A binder for this site on profilin from Sar has to solve a mixed chemical problem. A helix and nearby loops expose small and nonpolar side chains, while the neighbouring strands present histidine, tyrosine and arginine. Covering the greasy parts means also accommodating the polar and charged groups beside them.

Target sequence: MEGEGLNAKALNDALMKEDEWAKAIIFDQNLNIITHKNCPASVEELRPYLTAFDSRDNTIGAGFELLGEHYDVHRFHPPLVYGRRGDADVGEGISLAKGFSKKANSNIYLLITYELPIISARAVPQQINFFNNHIGELEQAQ

Starting design, a 64-residue minibinder: MSEEEKELRKRAEQYAPLFKEHFGIGSEYVYYIMDFDSEEEMRRFIAWMEKVKEEREREERERQ

The two are predicted to dock like this:
């Protein structure tokens, strides 16, 4: 019988259908990793993402680190923070979304990456819809 | 801002209704997401939206 919380298998099945996302990882406010696609990040690597929405200036100044790569952050629109690495021809976008799962009674974070030619304007709406369809309620836009 | 960049932004903005409808997302997200950070991103967006528009028009003709 299925208990409370997010179903990691169902979420992984859904992540694997997102063909346009290169990496993805879903974790909660206590840094429990629920599932991932091509993103075997450590808890310590994920910890900075828990405070990514606290200060625009700090987050834009620091950028994101994932799997040994540095990404510049240049859009801060809670519940979304996103940026990229590389140049206009060879690059990889990154986007963090935050919301709440009643099933898990926890804030949940969805971090994705996507390689060109997939741009943020394409990946981020997919991320919004994935969150709302499979995870919980995305935080209200500010 | 260059004249080319201004024209690209204007052209990209014409697609806001289609973009919103295509993803079924709130207007507040459309505003945030269409804050493009390069001309190349705008060109990729415009090209993609033109393909979306053409496909919807084709589907409409087939229903008639």
């Amino acid at each position: 019988m299925e208990g409370e919380g997010l179903n990691a298998k169902a979420l992984n099945d859904a992540l694997m259908k997102e063909d346009e996302w290169a990496k993805a990882i879903i974790f909660d406010q206590n840094l429990n990793i629920i599932t991932h696609k091509n993103c075997p990040a450590s808890v310590e690597e994920l910890r900075p993402y828990l405070t990514a929405f606290d200060s625009r200036d700090n987050t834009i100044g620091a950028g994101f680190e994932l799997l040994g790569e540095h990404y510049d952050v240049h859009r801060f629109h809670p519940p979304l923070v996103y940026g990229r690495r590389g140049d206009a021809d060879v690059g990889e976008g990154i986007s963090l979304a935050k919301g709440f799962s009643k099933k898990a009674n926890s804030n949940i974070y969805l971090l994705i990456t996507y390689e060109l030619p997939i741009i943020s304007a394409r990946a981020v709406p997919q991320q919004i819809n994935f969150f709302n369809n499979h995870i919980g309620e995305l935080e209200q836009a500010q | 801002m260059s004249e080319e960049e201004k024209e690209l932004r204007k052209r990209a903005e014409q697609y806001a209704p289609l973009f919103k409808e295509h993803f079924g997302i709130g207007s507040e997200y459309v505003y945030y997401i269409m804050d493009f950070d390069s001309e190349e991103e705008m060109r990729r967006f415009i090209a993609w939206m033109e393909k979306v528009k053409e496909e919807r028009e084709r589907e409409e003709r087939e229903r008639q």

All structures and effects described here are computed from models of the interface, and none is measured. Each round mutates the reference, the best design so far, which at first is the starting design. Mutations are always in the binder, and every residue numbered above 64 belongs to the target.

## Round 1

What does Tyr29Phe + Phe36Leu + Arg44Asn do? The binder's Tyr29 rests on target Pro79, Leu80, Ile128 and Leu138, and the Phe36 backbone hydrogen-bonds to Arg75. Arg44 bonds to the Ala88 backbone and lies against Leu116 and Ile119.

Prediction: The combination is strongly deleterious, and no reliable binding pose emerges. Without one, the loss cannot be traced to any single mutation.

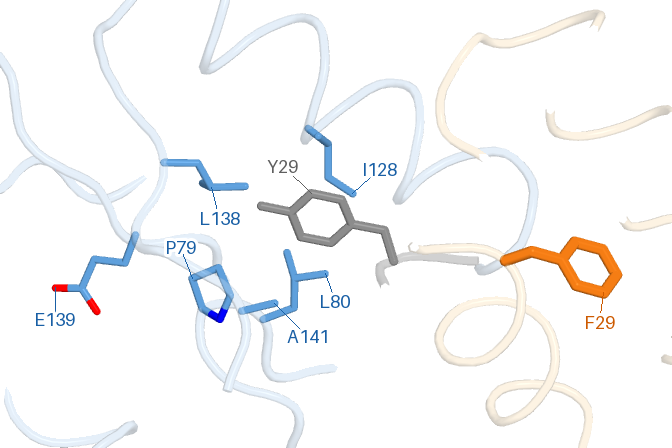
Tyr29Phe is laid onto the reference pose near Pro79, Leu80, Ile128 and Leu138, with the old side chain gray, the new one orange and target residues blue. The close-ups each come from a single predicted structure, whose polar contacts are dashed; the text goes by what most predictions agree on, which may be fewer bonds.

## Round 2

How does Phe19Trp + Glu41Leu + Arg44Leu fare? Phe19, in the binder's first helix, covers target Ala121 and Pro125. In its third helix, Glu41 grazes Ile119 and Ser120, and Arg44 reaches Ala88, Leu116 and Ile119.

Prediction: The set is neutral, so the reference stays. Trp19 hydrogen-bonds to the Ala121 backbone and keeps Pro125, Leu41 remains peripheral, and Leu44 settles on Pro117 and Ile119. These gains may be offset by lost contacts, including the bond to Ala88.

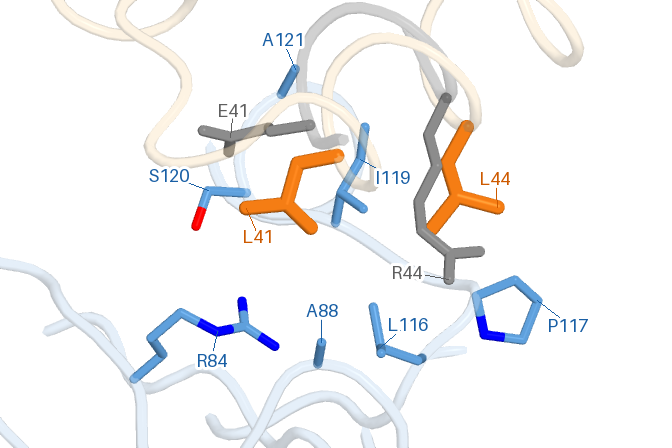
Arg44Leu and Glu41Leu are shown with target Arg84, Ala88, Leu116, Pro117 and Ile119.

## Round 3

What follows from Tyr32Met + Glu40Arg? Tyr32, in the binder's second helix, contacts target His77 and Ala141 and makes backbone-mediated hydrogen bonds with Tyr82 and Gln142. Glu40 touches Ala88.

Prediction: Computed affinity rises, and this design becomes the reference. Met32 lies on His77 and Leu80, Arg40 keeps Ala88, and binder Phe36 gains Ala121. Flexible methionine may fit the strand surface better, and arginine may suit a loop carrying target Asp89 better than glutamate does. Neither is tested alone.

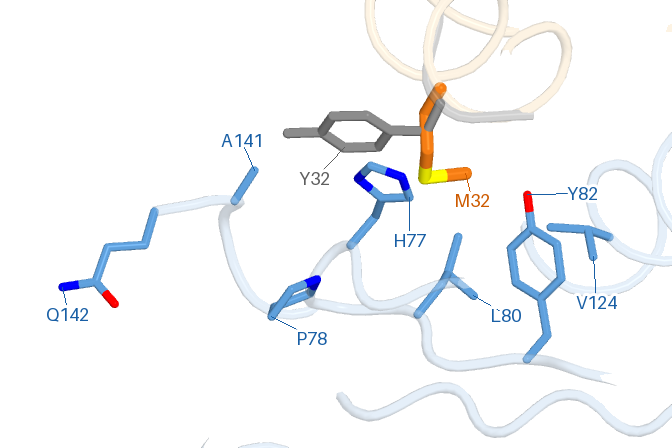
Tyr32Met is shown with target His77, Leu80, Tyr82, Ala141 and Gln142.

## Round 4

Does Phe19Tyr + Tyr29Leu + Arg44Leu change the picture? Phe19 sits on target Ala121 and Pro125, Tyr29 on Pro79, Leu80 and Ile128, and Arg44 against Ala88, Leu116 and Ile119.

Prediction: Modelled affinity holds about level, and the reference is kept. Tyr19 adds a hydrogen bond to the Ala121 backbone, and Leu44 again finds Pro117 and Ile119. The shorter Leu29 only skims the target, which may cancel any gain.

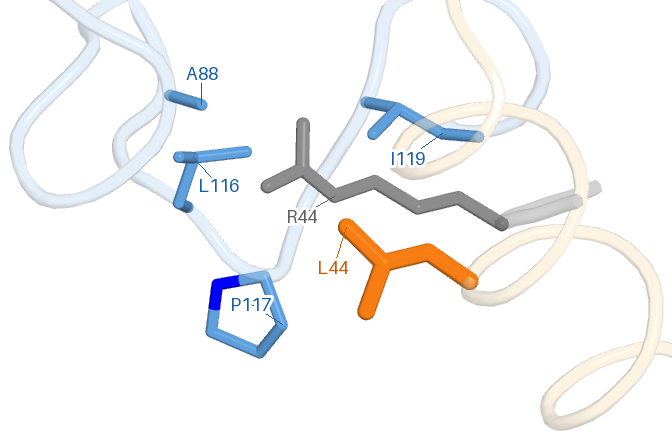
Arg44Leu is shown with target Ala88, Leu116, Pro117 and Ile119.

## Round 5

What is the effect of Met32Tyr + Asp35Ser + Arg40Lys + Trp48Lys? Met32 contacts target His77 and Leu80, and the Asp35 backbone bonds to Arg75. Arg40 touches Ala88, and Trp48 leans on Arg122.

Prediction: The complex is greatly destabilized, with no dependable pose. One possible cause is that Lys48 puts a positive charge where a ring covers the positive Arg122, though the other mutations may contribute.

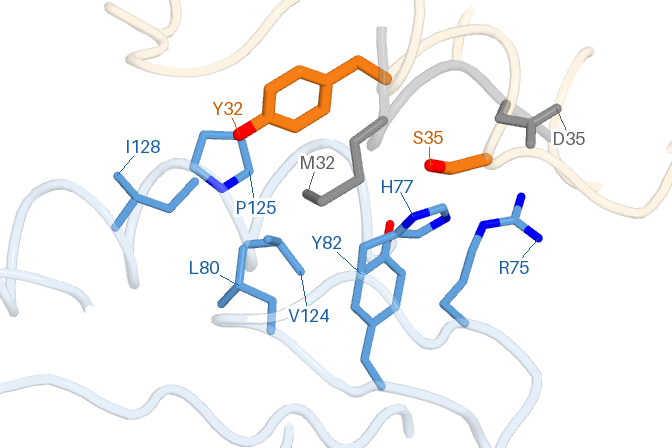
Met32Tyr and Asp35Ser are laid onto the reference pose near target Arg75, His77, Leu80 and Tyr82.

## Round 6

Where does Phe23Ser + Tyr29Val + Arg44Tyr + Phe45Tyr lead? Phe23 covers target Arg122 and Pro125, with its backbone bonded to Asn129. Tyr29 meets Pro79, Leu80 and Ile128, Arg44 meets Ala88, Leu116 and Ile119, and Phe45 meets Ala121.

Prediction: Expected affinity falls. Ser23 keeps Pro125 and Asn129 but loses Arg122, while Val29 and Tyr45 hardly reach the target. Tyr44 spreads over Leu116, Pro117 and Ile119, apparently too little to make up for thinner packing elsewhere.

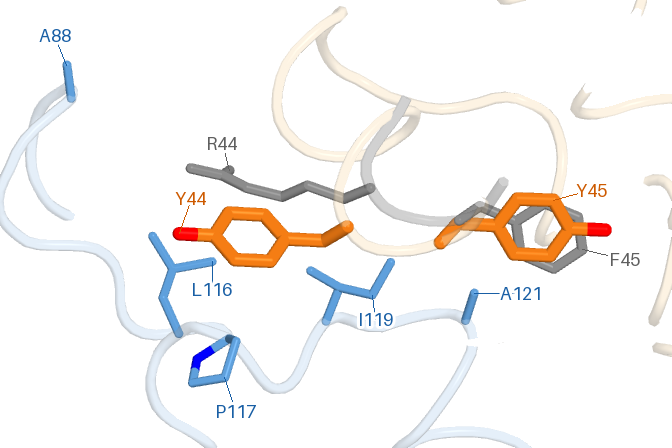
Arg44Tyr and Phe45Tyr are shown with target Leu116, Pro117, Ile119 and Ala121.

## Round 7

What about Asp37His + Arg44Phe + Phe45Glu? Asp37, in a binder loop, forms a salt bridge with target Arg75. Arg44 contacts Ala88, Leu116 and Ile119, and Phe45 rests on Ala121.

Prediction: These mutations are very harmful, and the model cannot place the binder with confidence. Removing the acid facing Arg75 while putting a charge against the nonpolar Ala121 could explain it.

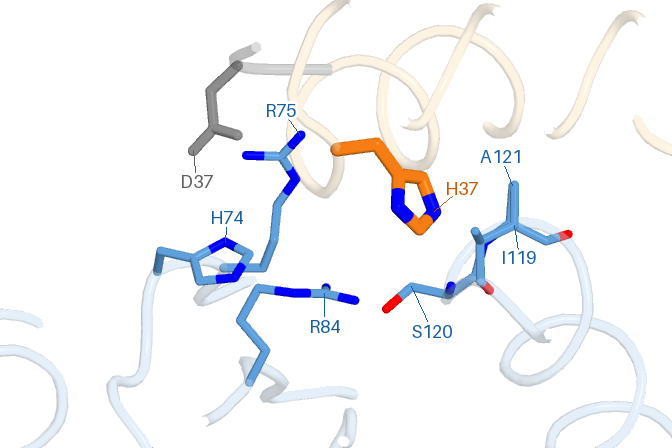
Asp37His is laid onto the reference pose near target His74, Arg75 and Arg84.

## Round 8

How does the complex respond to Phe23Trp + Ile25Val + Phe45Leu? Phe23 contacts target Arg122, Pro125 and Asn129, Ile25 also touches Pro125, and Phe45 lies on Ala121.

Prediction: Computed affinity drops steeply, and no trustworthy pose remains. All three side chains stay hydrophobic, which suggests that shape matters along this target helix as well as greasiness.

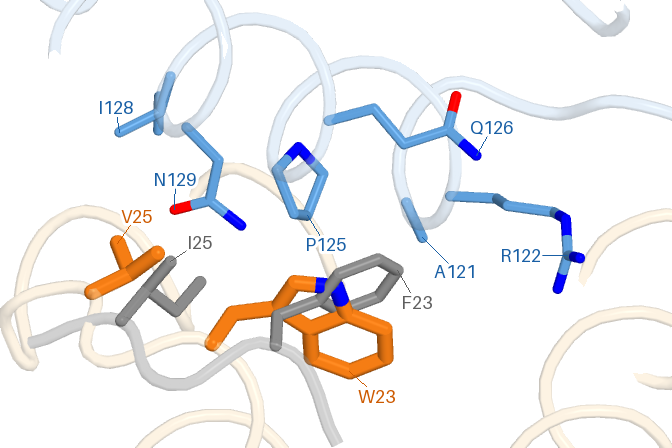
Phe23Trp and Ile25Val are shown with target Arg122, Pro125, Ile128 and Asn129.

## Round 9

What comes of Tyr29Leu + Asp37Gln + Trp48Gln? Tyr29 spans target Pro79, Leu80 and Ile128, Asp37 pairs with Arg75, and Trp48 covers Arg122.

Prediction: The trio is highly deleterious. Leu29 holds only Ile128, Gln37 touches Arg75 without a salt bridge, and Gln48 still meets Arg122. Since Leu29 also appears in neutral round 4, suspicion leans toward the glutamines, perhaps through loss of the ring beside Arg122.

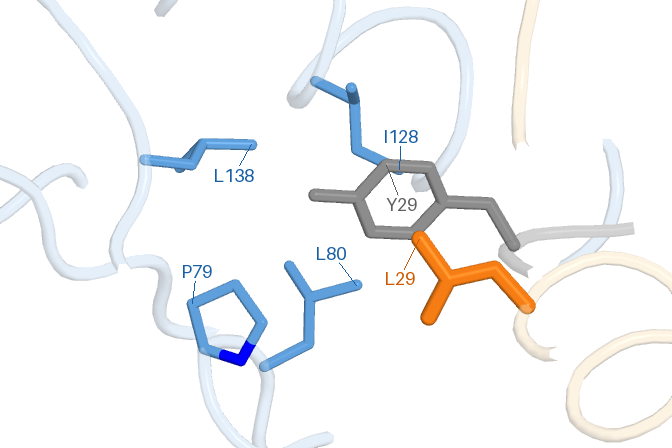
Tyr29Leu is shown with target Pro79, Leu80, Ile128 and Leu138.

## Round 10

What happens with Phe19Tyr + Glu39Ile + Trp48Tyr? Phe19 lies over target Ala121 and Pro125, Glu39 has no lasting contact with the target, and Trp48 rests on Arg122.

Prediction: The set is beneficial and becomes the reference. Tyr19 keeps its packing and hydrogen-bonds to the Ala121 backbone, Tyr48 stays on Arg122, and Ile39 remains outside the interface. The Met32 backbone gains a bond to Arg75, while Asp37 loses its salt bridge. Tyr19's hydroxyl plausibly helps, but it is also present in neutral round 4, so the credit is uncertain.

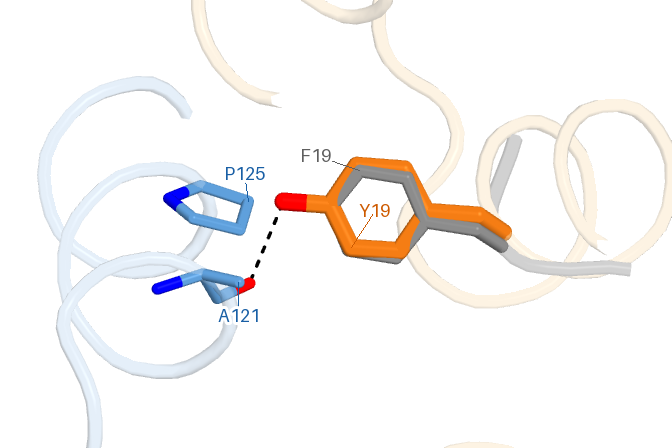
Phe19Tyr is shown with target Ala121 and Pro125.

## Round 11

How does Phe23Tyr + Ile33Val + Tyr48Thr compare? Phe23 contacts target Arg122, Pro125 and Asn129. Ile33 sits on Ala121, Val124 and Pro125, with its backbone bonded to Arg75, and Tyr48 covers Arg122.

Prediction: Modelled affinity falls sharply. Tyr23 loses Arg122, Thr48 scarcely reaches it, and Val33 gives up Pro125 and Arg75. The likely cost is that the target helix is less well covered.

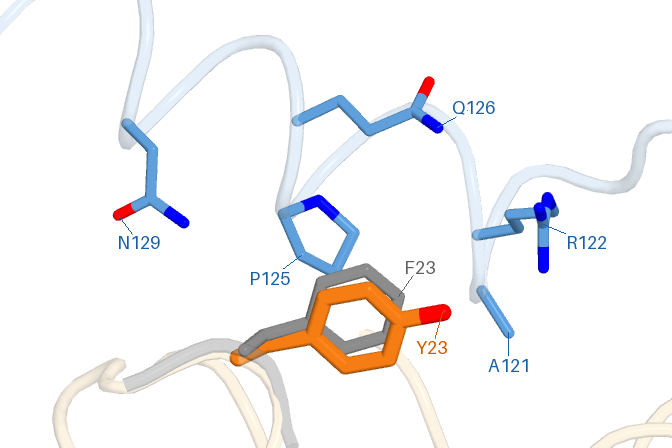
Phe23Tyr is shown with target Arg122, Pro125 and Asn129.

## Round 12

What does Ile25His + Asp35Phe bring? Both positions lie in binder loops, where Ile25 touches target Pro125 and the Asp35 backbone bonds to Arg75.

Prediction: The pair strongly destabilizes the complex. Phe35 keeps the backbone bond, but His25 leaves Pro125 and only brushes Ile128 and Asn129. Binder Tyr19 and Ile33 also lose Pro125, so the nonpolar cluster around that proline seems to come apart.

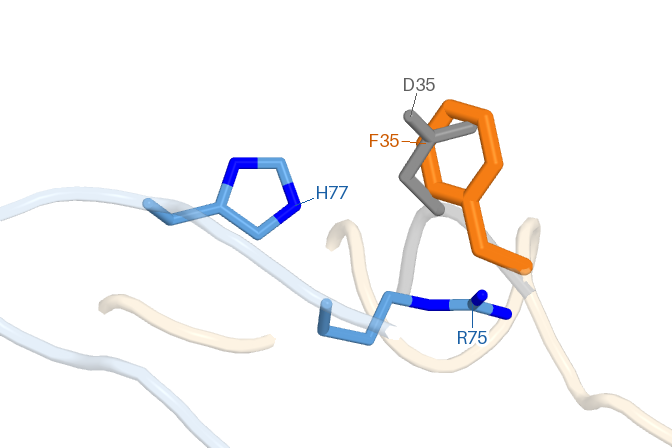
Asp35Phe is shown with target Arg75 and His77.

## Round 13

What results from Phe23Tyr + Asp37Phe + Arg40Leu? Phe23 meets target Arg122, Pro125 and Asn129, Asp37 now only grazes His74 and Arg75, and Arg40 touches Ala88.

Prediction: The combination is harmful. Tyr23 again loses Arg122, Phe37 finds Ala121, and Leu40 all but leaves Ala88. Binder Phe36 takes up Arg75 and His77 as Met32 and Asp35 lose their backbone bonds to Arg75, suggesting a less favorable arrangement of the loop.

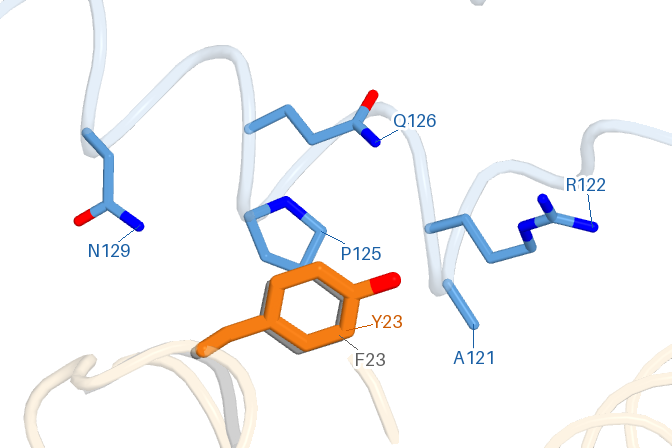
Phe23Tyr is shown beside target Ala121, Arg122, Pro125 and Asn129.

## Round 14

What is expected of Tyr19Asp + Tyr48Leu? Tyr19 covers target Ala121 and Pro125 and bonds to the Ala121 backbone, while Tyr48 lies against Arg122.

Prediction: Computed affinity plunges, and no credible pose is found. Two rings leave the target helix at once, and aspartate is probably a poor partner for alanine and proline.

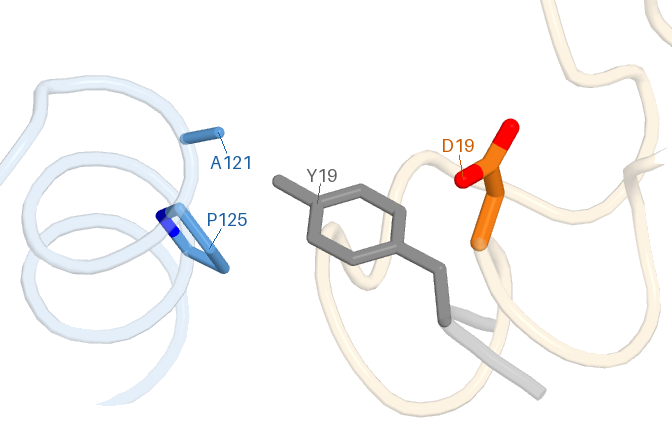
Tyr19Asp is laid onto the reference pose near target Ala121 and Pro125.

## Round 15

How does Ile33Arg + Glu41Gln + Phe45Tyr play out? Ile33 contacts target Ala121, Val124 and Pro125 and, through its backbone, Arg75. Glu41 skims His74 and Arg75, and Phe45 rests on Ala121.

Prediction: The set is severely deleterious, leaving the binder's placement uncertain. Arg33 would push a charge into a nonpolar patch, making it the likeliest cause, although Tyr45 also features in the decline of round 6.

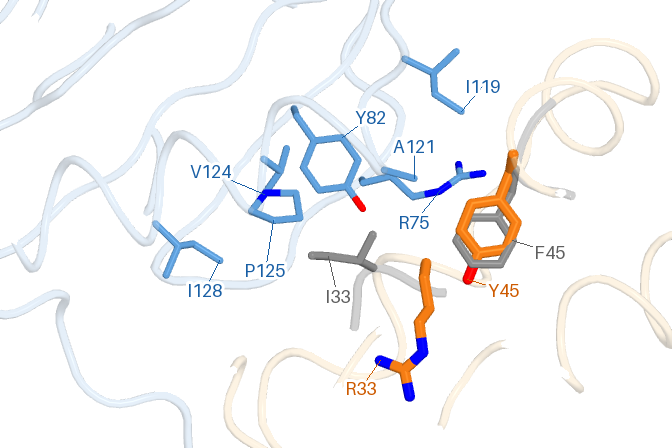
Ile33Arg and Phe45Tyr are shown with target Tyr82, Ala121, Val124 and Pro125.

## Round 16

What does Tyr19Lys + Met32Leu change? Tyr19 packs over target Ala121 and Pro125 and bonds to the Ala121 backbone. Met32 touches His77, and its backbone bonds to Arg75.

Prediction: The complex is heavily destabilized, with no convincing pose. Together with round 14, this hints that position 19 dislikes charge of either sign, though branched Leu32 may also fit poorly.

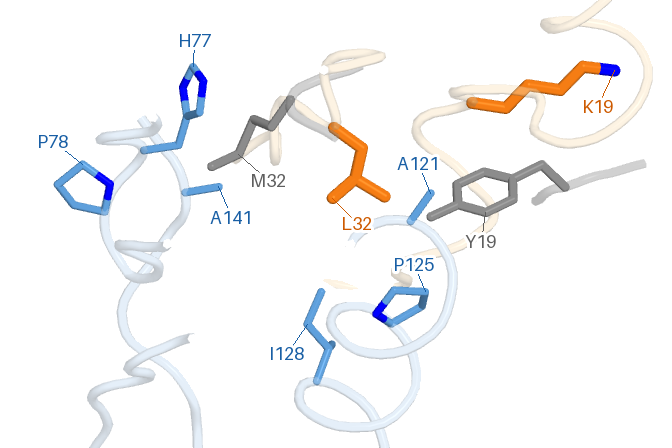
Met32Leu and Tyr19Lys are laid onto the reference pose near target His77, Ala121 and Pro125.

## Round 17

What is the effect of Gly26Thr + Ile33Phe + Arg44Leu + Arg63Asn? Gly26 and Arg63 make no persistent target contact. Ile33 meets target Arg75, Ala121, Val124 and Pro125, and Arg44 meets Ala88, Leu116 and Ile119.

Prediction: The mutations are helpful, and this design becomes the reference. Phe33 keeps the nonpolar contacts and extends to Tyr82 and Ile128. Leu44 sits on Pro117 and Ile119, Thr26 and Asn63 stay off the interface, and Asp35 and Asp37 both gain salt bridges to Arg75. Because Leu44 appears in two neutral rounds, fuller packing by Phe33 is the likelier driver, though it is not isolated.

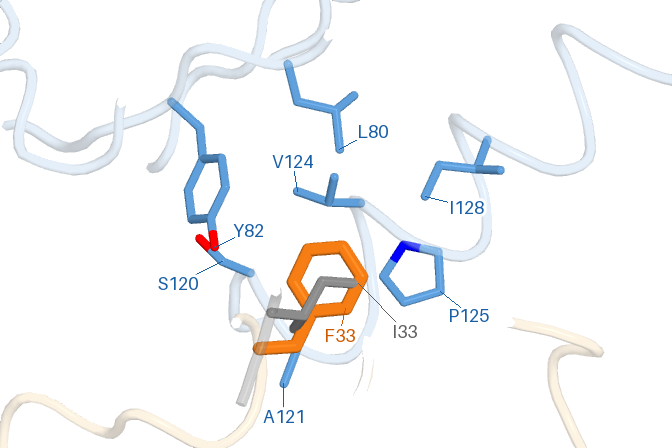
Ile33Phe is shown with target Tyr82, Ala121, Val124, Pro125 and Ile128.

## Round 18

What follows from Phe23Glu + Tyr29Leu + Phe33Gln + Asp37Asn? Phe23 contacts target Pro125 and Asn129, and Tyr29 contacts Leu80 and Ile128. Phe33 spans Tyr82, Ala121, Val124, Pro125 and Ile128, and Asp37 pairs with Arg75.

Prediction: Expected affinity falls a long way, and the binder shifts position. Glu23 keeps only Pro125, and Leu29 makes slight contact. Gln33 hydrogen-bonds to Tyr82, Ser120 and the Ala121 backbone, and Asn37 to His74 and Arg75. These bonds apparently cannot replace the lost nonpolar packing and salt bridge.

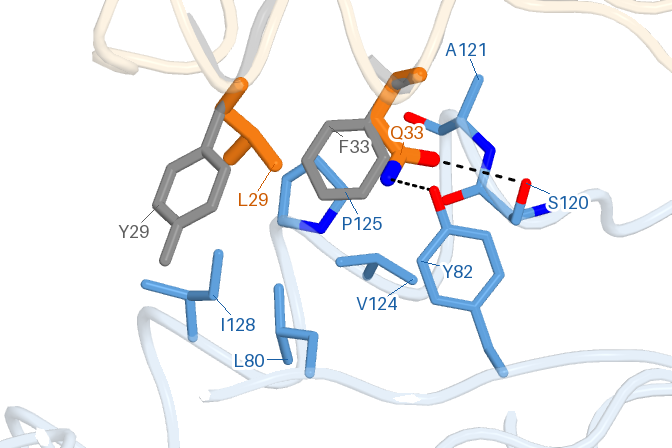
Phe33Gln and Tyr29Leu are shown with target Leu80, Tyr82, Ser120, Ala121 and Ile128.

## What the target asks of a binder

The best design is that of round 17, which carries the mutations of rounds 3, 10 and 17. It is predicted to bind far better than the starting design, with a confidently modelled interface.

Final sequence: MSEEEKELRKRAEQYAPLYKEHFGITSEYVYMFMDFDSIREMRLFIAYMEKVKEEREREERENQ

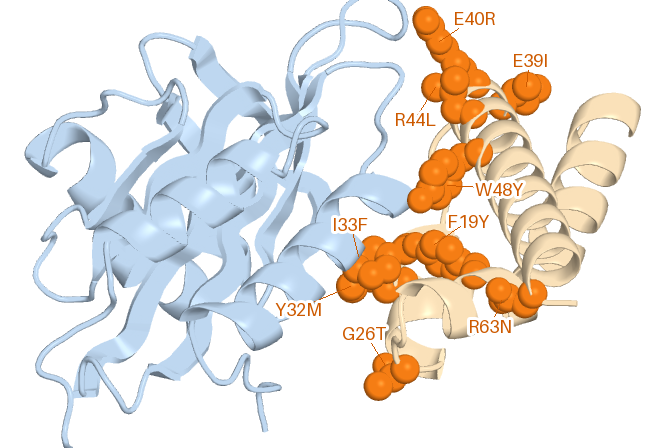
The final complex shows the target in pale blue and the binder in pale orange, with side chains that differ from the start as orange spheres.

The predictions favor close, largely aromatic coverage of the target helix. Binder Phe33 reaches from Ala121, Val124, Pro125 and Ile128 to Tyr82 on a strand. Around it, Phe23 and Ile25 hold Pro125, Phe45 holds Ala121, and Tyr29 covers Leu80 and Ile128. Position 19 suits a ring that can hydrogen-bond to the Ala121 backbone, and position 48 a ring against Arg122.

At the edges, the models favor flexible Met32 on His77 and Tyr82, acids at 35 and 37 facing Arg75, and Arg40 bonding to the Ala88 backbone and pairing with Asp89. Position 44 accepts either arginine or leucine beside Ile119.

The predictions argue against charge at 19, 33 or 45, smaller side chains at 23, 25 or 48, and trading nonpolar packing for hydrogen bonds. Even conservative swaps along the target helix call for caution. Since every round combines mutations, each single-position preference remains an inference.